Biochemist: The target is a 4'-phosphopantetheinyl transferase-like protein from Phaeobacter.

Target sequence: MPASDHHVPVPALQPGQVHLWQGTVGCGALADLDPSVLSPSERARMASIANTAARALYAASHVALRHVLAAYDGRPARNLRFRTAEGGKPGLVDGHGLSFNLSHSGQMLLIAVADDCELGVDIEQQRGGHRSEAVARRFFAPEEYTALATCPAHLRSDYFTQIWALKEAYIKATGQGLAQPLQGFAVQCLEGHAELLRCDIGRPDDWTLVTWTPTPGYKAALAAQRPALQVHHFDLAEADIPSPAGSLFRKPHSGRP

Starting binder: MKYDEEELKKVFKRYGLDDEDLEYLLDNYTDDDIDKLMKKIKSMSDEQVRSALVRLVFFGRDI

Structural biologist: All structures and binding effects here are computed, and only experiments could confirm them.

Biochemist: What happens with R50E and F58E, both in the binder's fourth helix?

Structural biologist: The pair is predicted to stabilize the complex. Arg50 lies against the target's Phe139, and Glu50 keeps that contact while forming a salt bridge to Arg138. Phe58 rests on the target's Arg131 and Val135, whereas Glu58 pairs with Arg131 and makes a backbone hydrogen bond to Arg127. Acids plausibly suit this arginine-rich surface.

The binder also shifts, bringing its Asp27, Thr30 and Asp33 to the target's Asn51, Ser48 and Arg45, respectively, and giving up contacts with Pro181. Neither substitution can be credited alone. This mutant becomes the working design.

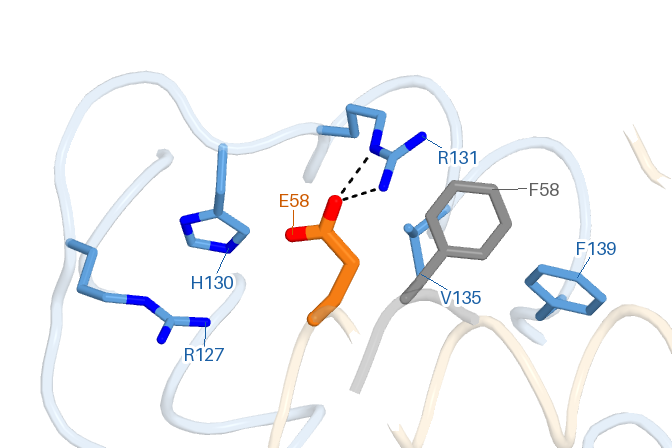
F58E near the target's Arg127, Arg131 and Val135, with the old side chain in gray, the new one in orange and target residues in blue. Each close-up shows one of several predicted models, with close polar atoms joined by dashes; the discussion ignores those that don't recur across predictions.

Biochemist: How about D33N with L37R, in the third helix?

Structural biologist: That mutant comes out far behind in the prediction, with no reliable binding arrangement. In the working design, Asp33 forms a salt bridge with the target's Arg45, and Leu37 grazes its Leu178. Removing the acid could cost that pairing, and arginine may be unwelcome beside a hydrophobic residue, but I can't separate the two.

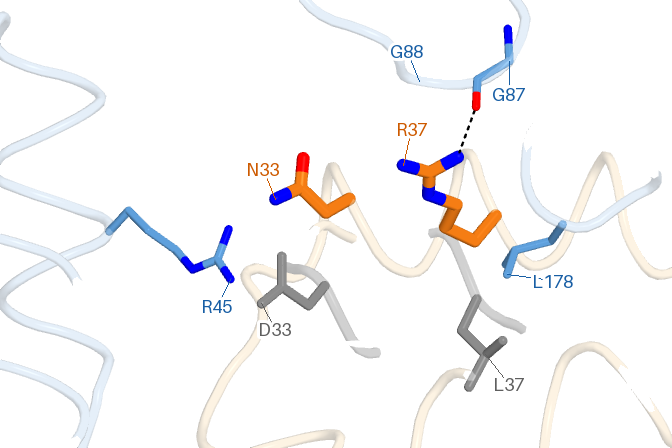
D33N and L37R with the target's Arg45, Gly87 and Leu178.

Biochemist: And T30E together with V57Q?

Structural biologist: It is expected to be a much weaker binder. Glu30, in a loop, sits against the target's Ser48 just as threonine does. Val57, in the fourth helix, only brushes the target's Arg131, while Gln57 makes a backbone hydrogen bond to Arg127. Elsewhere, the binder's Asp27 and Arg55 lose hydrogen bonds to the backbone of the target's Asn51 and Leu178. Those losses may matter more than the local gain.

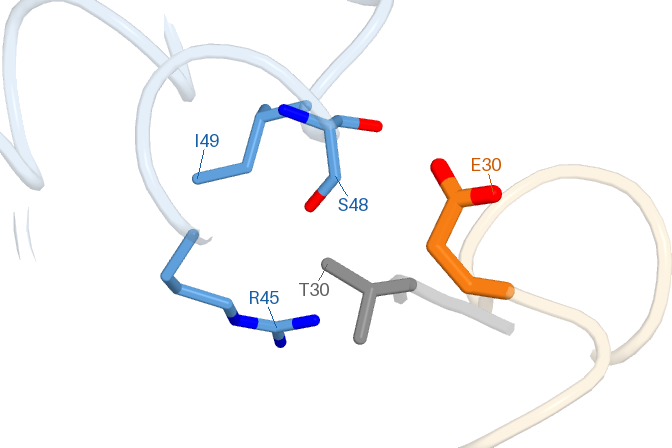
T30E beside the target's Arg45, Ser48 and Ile49.

Biochemist: What does F59H do at the end of the fourth helix?

Structural biologist: The prediction is essentially unchanged. Phe59 nestles against the target's Glu124, Phe160 and Trp164. Histidine loses Phe160 but hydrogen-bonds to Glu124 and Trp164. The site has both aromatic and polar character, so the polar bonds may offset the lost packing. The working design keeps phenylalanine.

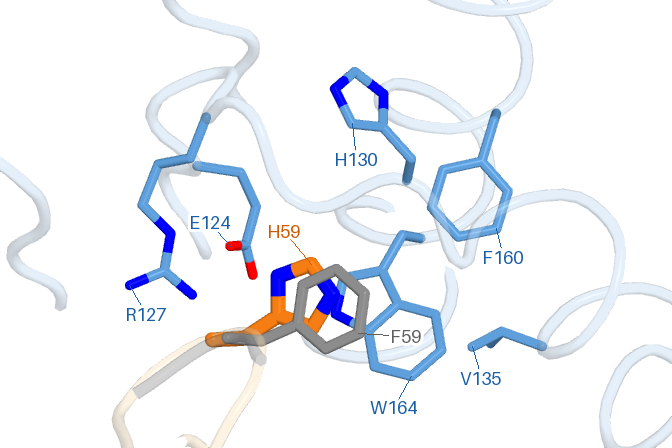
F59H among the target's Glu124, Phe160 and Trp164.

Biochemist: D33E lengthens the side chain and keeps its charge. How does it fare?

Structural biologist: It is predicted to destabilize the complex. Glutamate still forms the salt bridge with the target's Arg45 and also lies against it, but the binder's Asp27 loses its backbone hydrogen bond to the target's Asn51. The extra methylene may alter the spacing across this part of the interface, so preserving charge appears not to be enough.

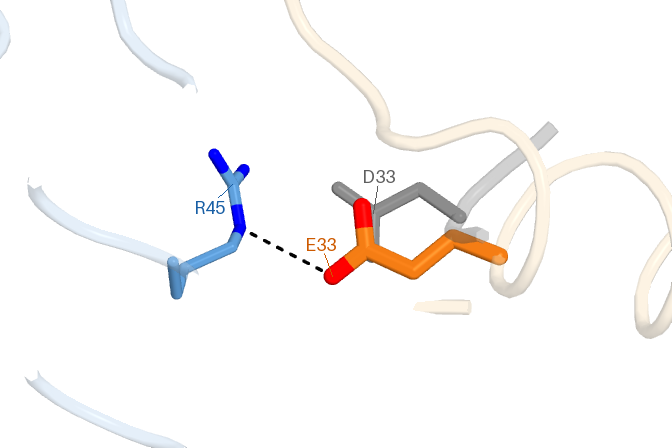
D33E next to the target's Arg45.

Biochemist: What about D27Y, in the second helix?

Structural biologist: It comes out level with the working design. Asp27 touches the target's Asn51 and hydrogen-bonds to it, including backbone to backbone. Tyrosine retains the backbone bond and rests on Ala50 and Asn51, while the binder's Asn28 picks up a hydrogen bond to Asn51. A main-chain interaction can survive a very different side chain, which may explain the tolerance. Aspartate stays.

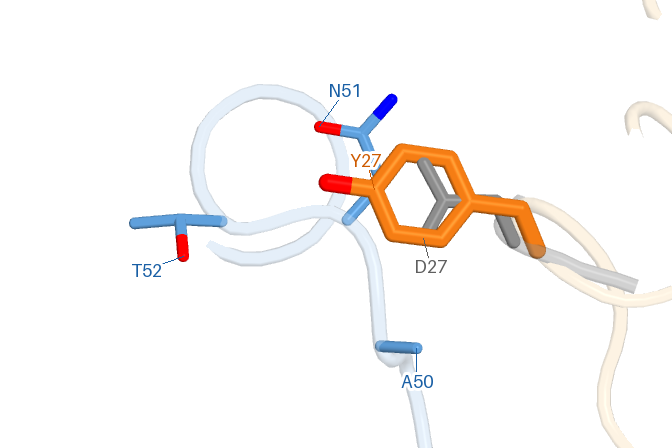
D27Y by the target's Ala50, Asn51 and Thr52.

Biochemist: Suppose the fourth helix takes both A52F and V54F.

Structural biologist: Together they are predicted to destabilize the complex severely. Like the residues they replace, Phe52 contacts the target's Leu178 and Phe54 its Phe139, and Phe54 also reaches Arg131. However, the binder's Met44 and Gln48 lose the target's Ala179, and its Leu56 loses Leu178. I suspect the added bulk props the helix away from that loop, though either ring could be responsible.

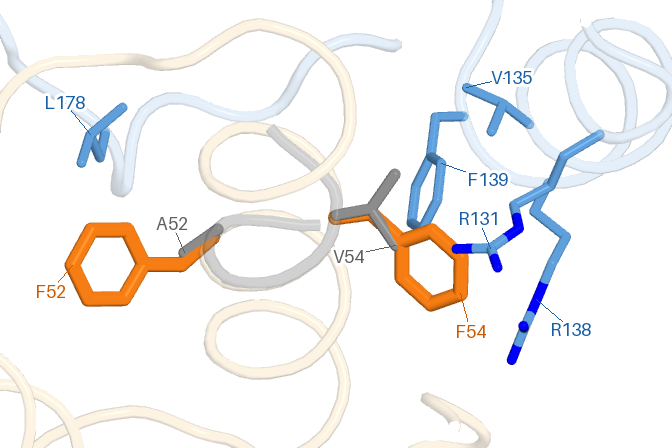
A52F and V54F with the target's Arg131, Phe139 and Leu178.

Biochemist: Where do T30Q and E58T leave things?

Structural biologist: About where they were, in predicted binding. Gln30 only skims the target's Ser48 and its neighbors, where threonine sits firmly on Ser48. Thr58 gives up the salt bridge to the target's Arg131, keeps the backbone bond to Arg127 and settles against Phe160 and Trp164. The binder's Asp27 also loses its backbone bond to the target's Asn51. Gains and losses may cancel, which suggests the salt bridge at 58 is replaceable. Neither substitution is kept.

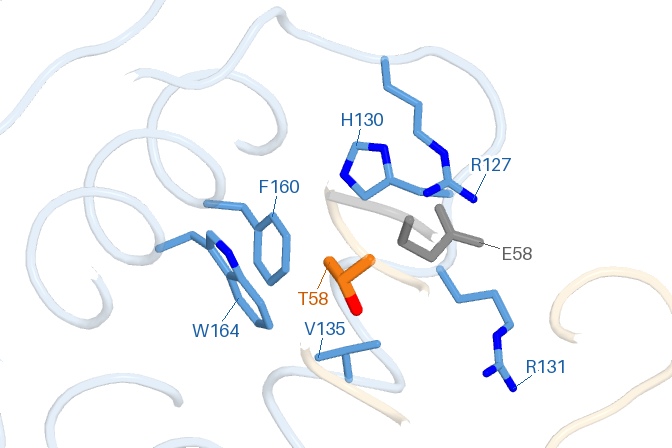
E58T among the target's Arg127, Arg131, Phe160 and Trp164.

Biochemist: And A52E by itself?

Structural biologist: A much weaker binder is expected. Glutamate touches the target's Leu178 as alanine does, but puts a larger, charged group against a hydrophobic side chain. The binder's Met44 and Gln48 again lose the target's Ala179, and its Arg55 loses the hydrogen bond to Leu178's backbone. New contacts from the binder's Lys40 and Asp62 don't appear to compensate. Since the mutant containing Phe52 shows similar losses, I infer that this position has little spare room.

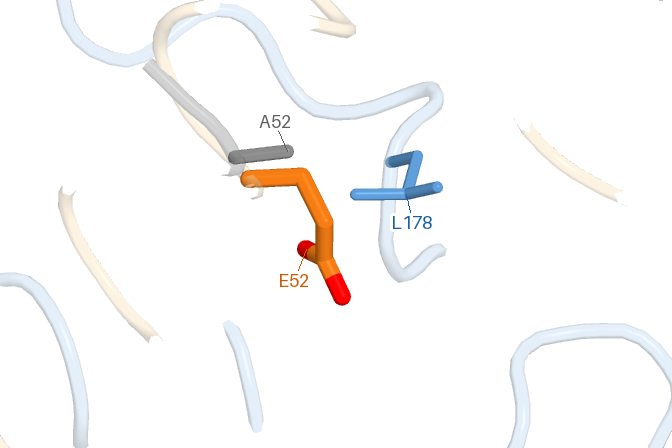
A52E against the target's Leu178.

Biochemist: What is the effect of N28P?

Structural biologist: It falls far behind in the prediction, and no dependable bound structure emerges. Asn28 makes only glancing contact with the target's Ile49, Asn51 and Ala54, so its own contacts explain little. But it sits in the second helix, next to Asp27. Proline lacks an amide hydrogen and restricts the backbone, so it could distort the segment that meets the target's Asn51.

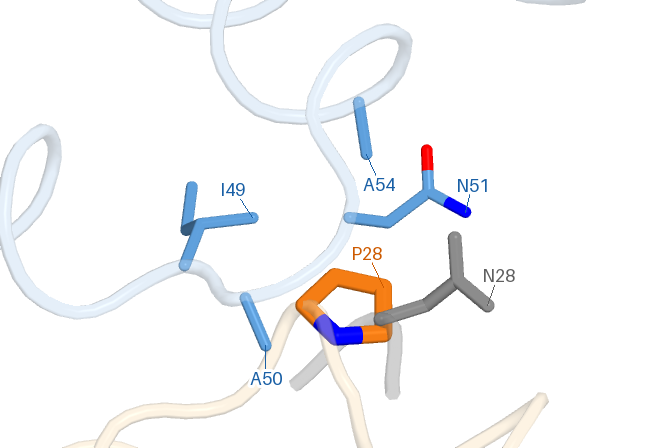
N28P laid onto the working design's pose, near the target's Ile49, Ala50, Asn51 and Ala54.

Biochemist: How does R61Q, in the binder's C-terminal loop, compare?

Structural biologist: It is expected to be a stronger binder. In the working design, Arg61 lies against the target's Glu168 and forms a salt bridge with it. Glutamine stays against Glu168 and hydrogen-bonds to Asp122 and Glu124 on the target's strands. Although arginine complements the charge of this acidic pocket, a shorter, neutral amide may fit its geometry better. R61Q joins R50E and F58E in the working design.

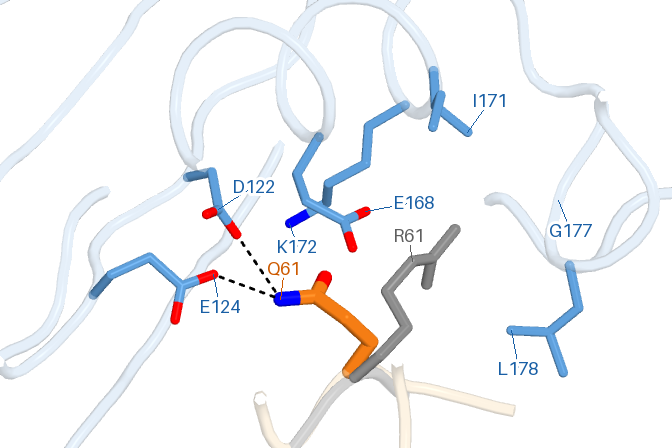
R61Q with the target's Asp122, Glu124 and Glu168.

Biochemist: What about D32E, in the third helix?

Structural biologist: Predicted binding hardly moves. Neither acid makes a lasting contact with the target, which probably explains why extra length is tolerated here, unlike at neighboring position 33. The working design retains Asp32.

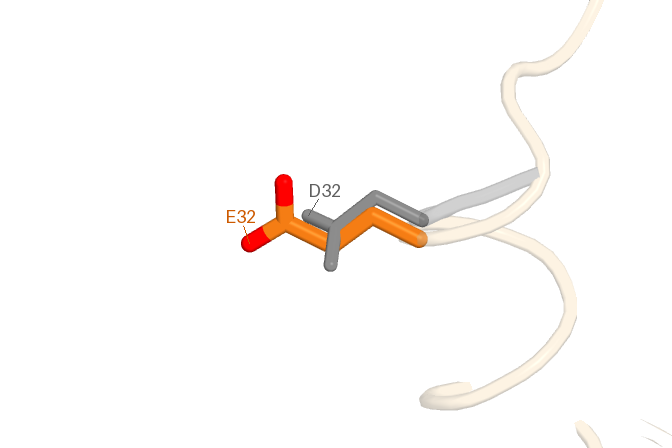
D32E, with no target residue close enough to be drawn.

Biochemist: S51T adds a methyl group in the fourth helix. What follows?

Structural biologist: The mutant comes out behind in the prediction. Ser51 lies against the target's Phe139, while threonine contacts Leu182 instead. A beta-branched side chain may sit awkwardly here, and threonine is somewhat less favorable in helices, but the contacts don't establish a cause.

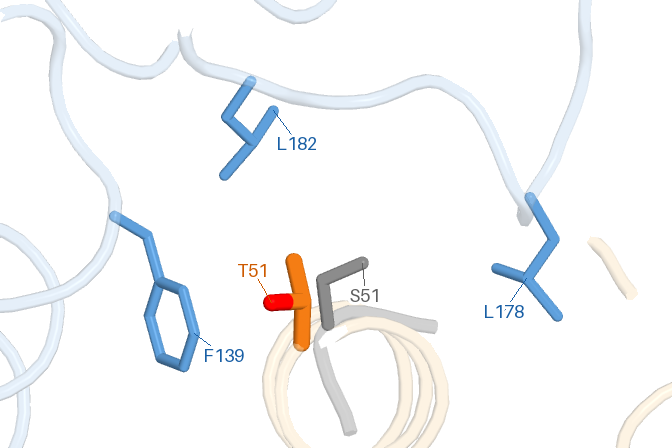
S51T near the target's Phe139, Leu178 and Leu182.

Biochemist: And D27N combined with I41L?

Structural biologist: The prediction shows no appreciable difference. Asn27 loses aspartate's side-chain contacts with the target's Asn51, but makes backbone hydrogen bonds to both Ala50 and Asn51. Position 41, in the third helix, stays clear of the target with either residue. As with tyrosine, position 27 seems not to need a charge. The working design stays as it is.

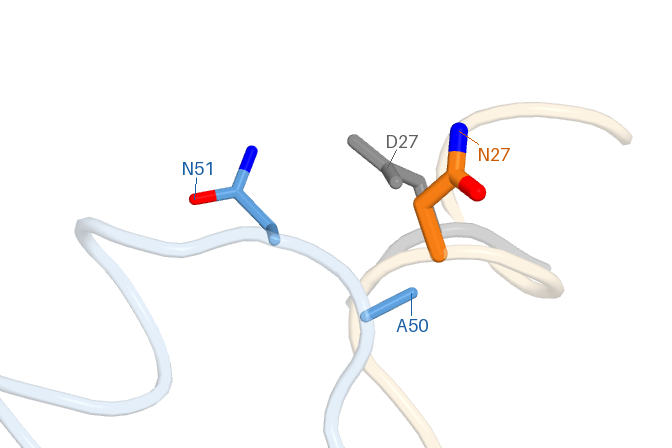
D27N beside the target's Ala50 and Asn51.

Biochemist: What if S51T and F59H come together?

Structural biologist: The combination is predicted to destabilize the complex. His59 again trades the target's Phe160 for hydrogen bonds to Glu124 and Trp164. Thr51 now touches both Phe139 and Leu182, while the binder's Val54 loses Phe139. Given the single mutants, threonine is the likelier cause. Since it keeps Phe139 this time, losing that contact at position 51 can't be the whole explanation.

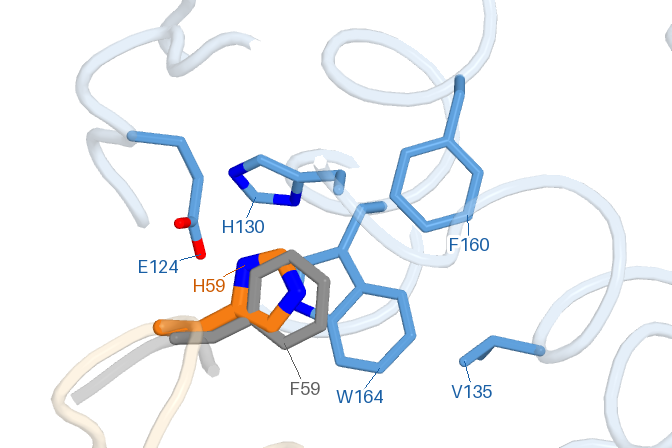
F59H with the target's Glu124, Val135, Phe160 and Trp164.

Biochemist: And R55M with F59H?

Structural biologist: That pair is expected to bind far more weakly. Arg55, in the fourth helix, lies against the target's Trp164, Ile171, Leu178 and Leu182, forms a salt bridge with Glu168, and hydrogen-bonds to the backbone of Gly177 and Leu178. Methionine keeps only the packing against the leucines, and the binder's Asp27 and Glu58 lose contacts too. His59 behaves as before and makes little difference alone, so losing arginine's guanidinium group probably accounts for most of the drop.

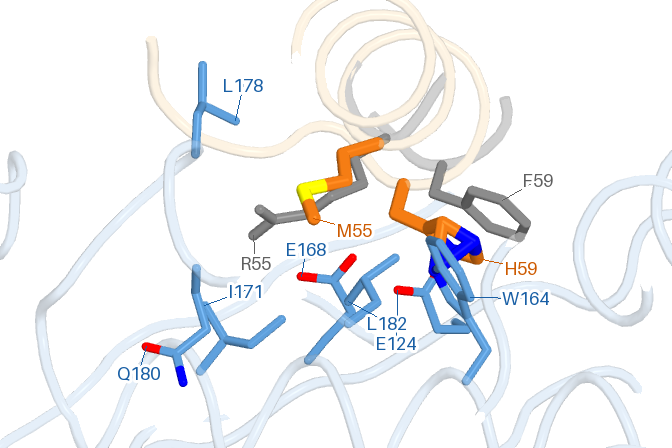
R55M and F59H among the target's Glu124, Trp164, Glu168, Ile171, Leu178 and Leu182.

Biochemist: Which design is best overall?

Structural biologist: The one carrying R50E, F58E and R61Q. It comes out far ahead of the starting binder in the prediction, and its interface is modelled with confidence.

Final binder: MKYDEEELKKVFKRYGLDDEDLEYLLDNYTDDDIDKLMKKIKSMSDEQVESALVRLVEFGQDI

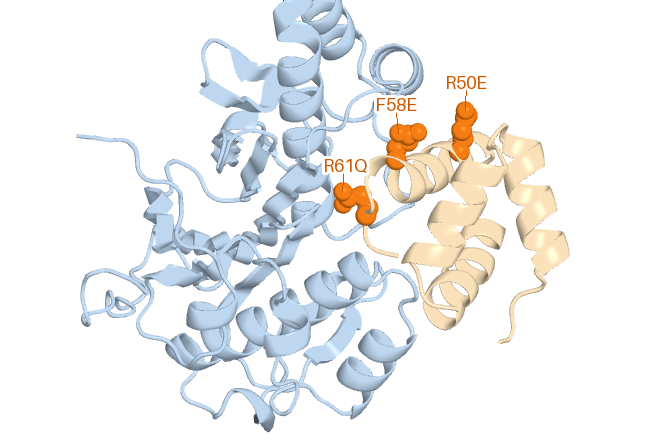
The final complex, with the target in pale blue, the binder in pale orange and the side chains that differ from the start as orange spheres.

Biochemist: So what does this target want from a binder?

Structural biologist: The predictions favor an interface built around the fourth helix, with Arg55 reaching the target's Glu168 and the backbone of its Gly177 and Leu178. They favor a small residue at 52 against the target's Leu178, which the binder's Met44 and Leu56 also cover, and serine over threonine at 51. Glutamates at 50 and 58 suit the target's Arg138 and Arg131 as a pair, though 58 seems to have alternatives. Position 59 accepts phenylalanine or histidine beside the target's Trp164, and 61 prefers glutamine to arginine in the acidic pocket.

At the second patch, they favor aspartate over glutamate at 33, facing the target's Arg45, and an undistorted backbone around 27, where the side chain can vary. The changes to avoid are bulk or charge at 52, proline at 28, and loss of Arg55. D33N with L37R, and T30E with V57Q, are also disfavored, though only as pairs can they be judged.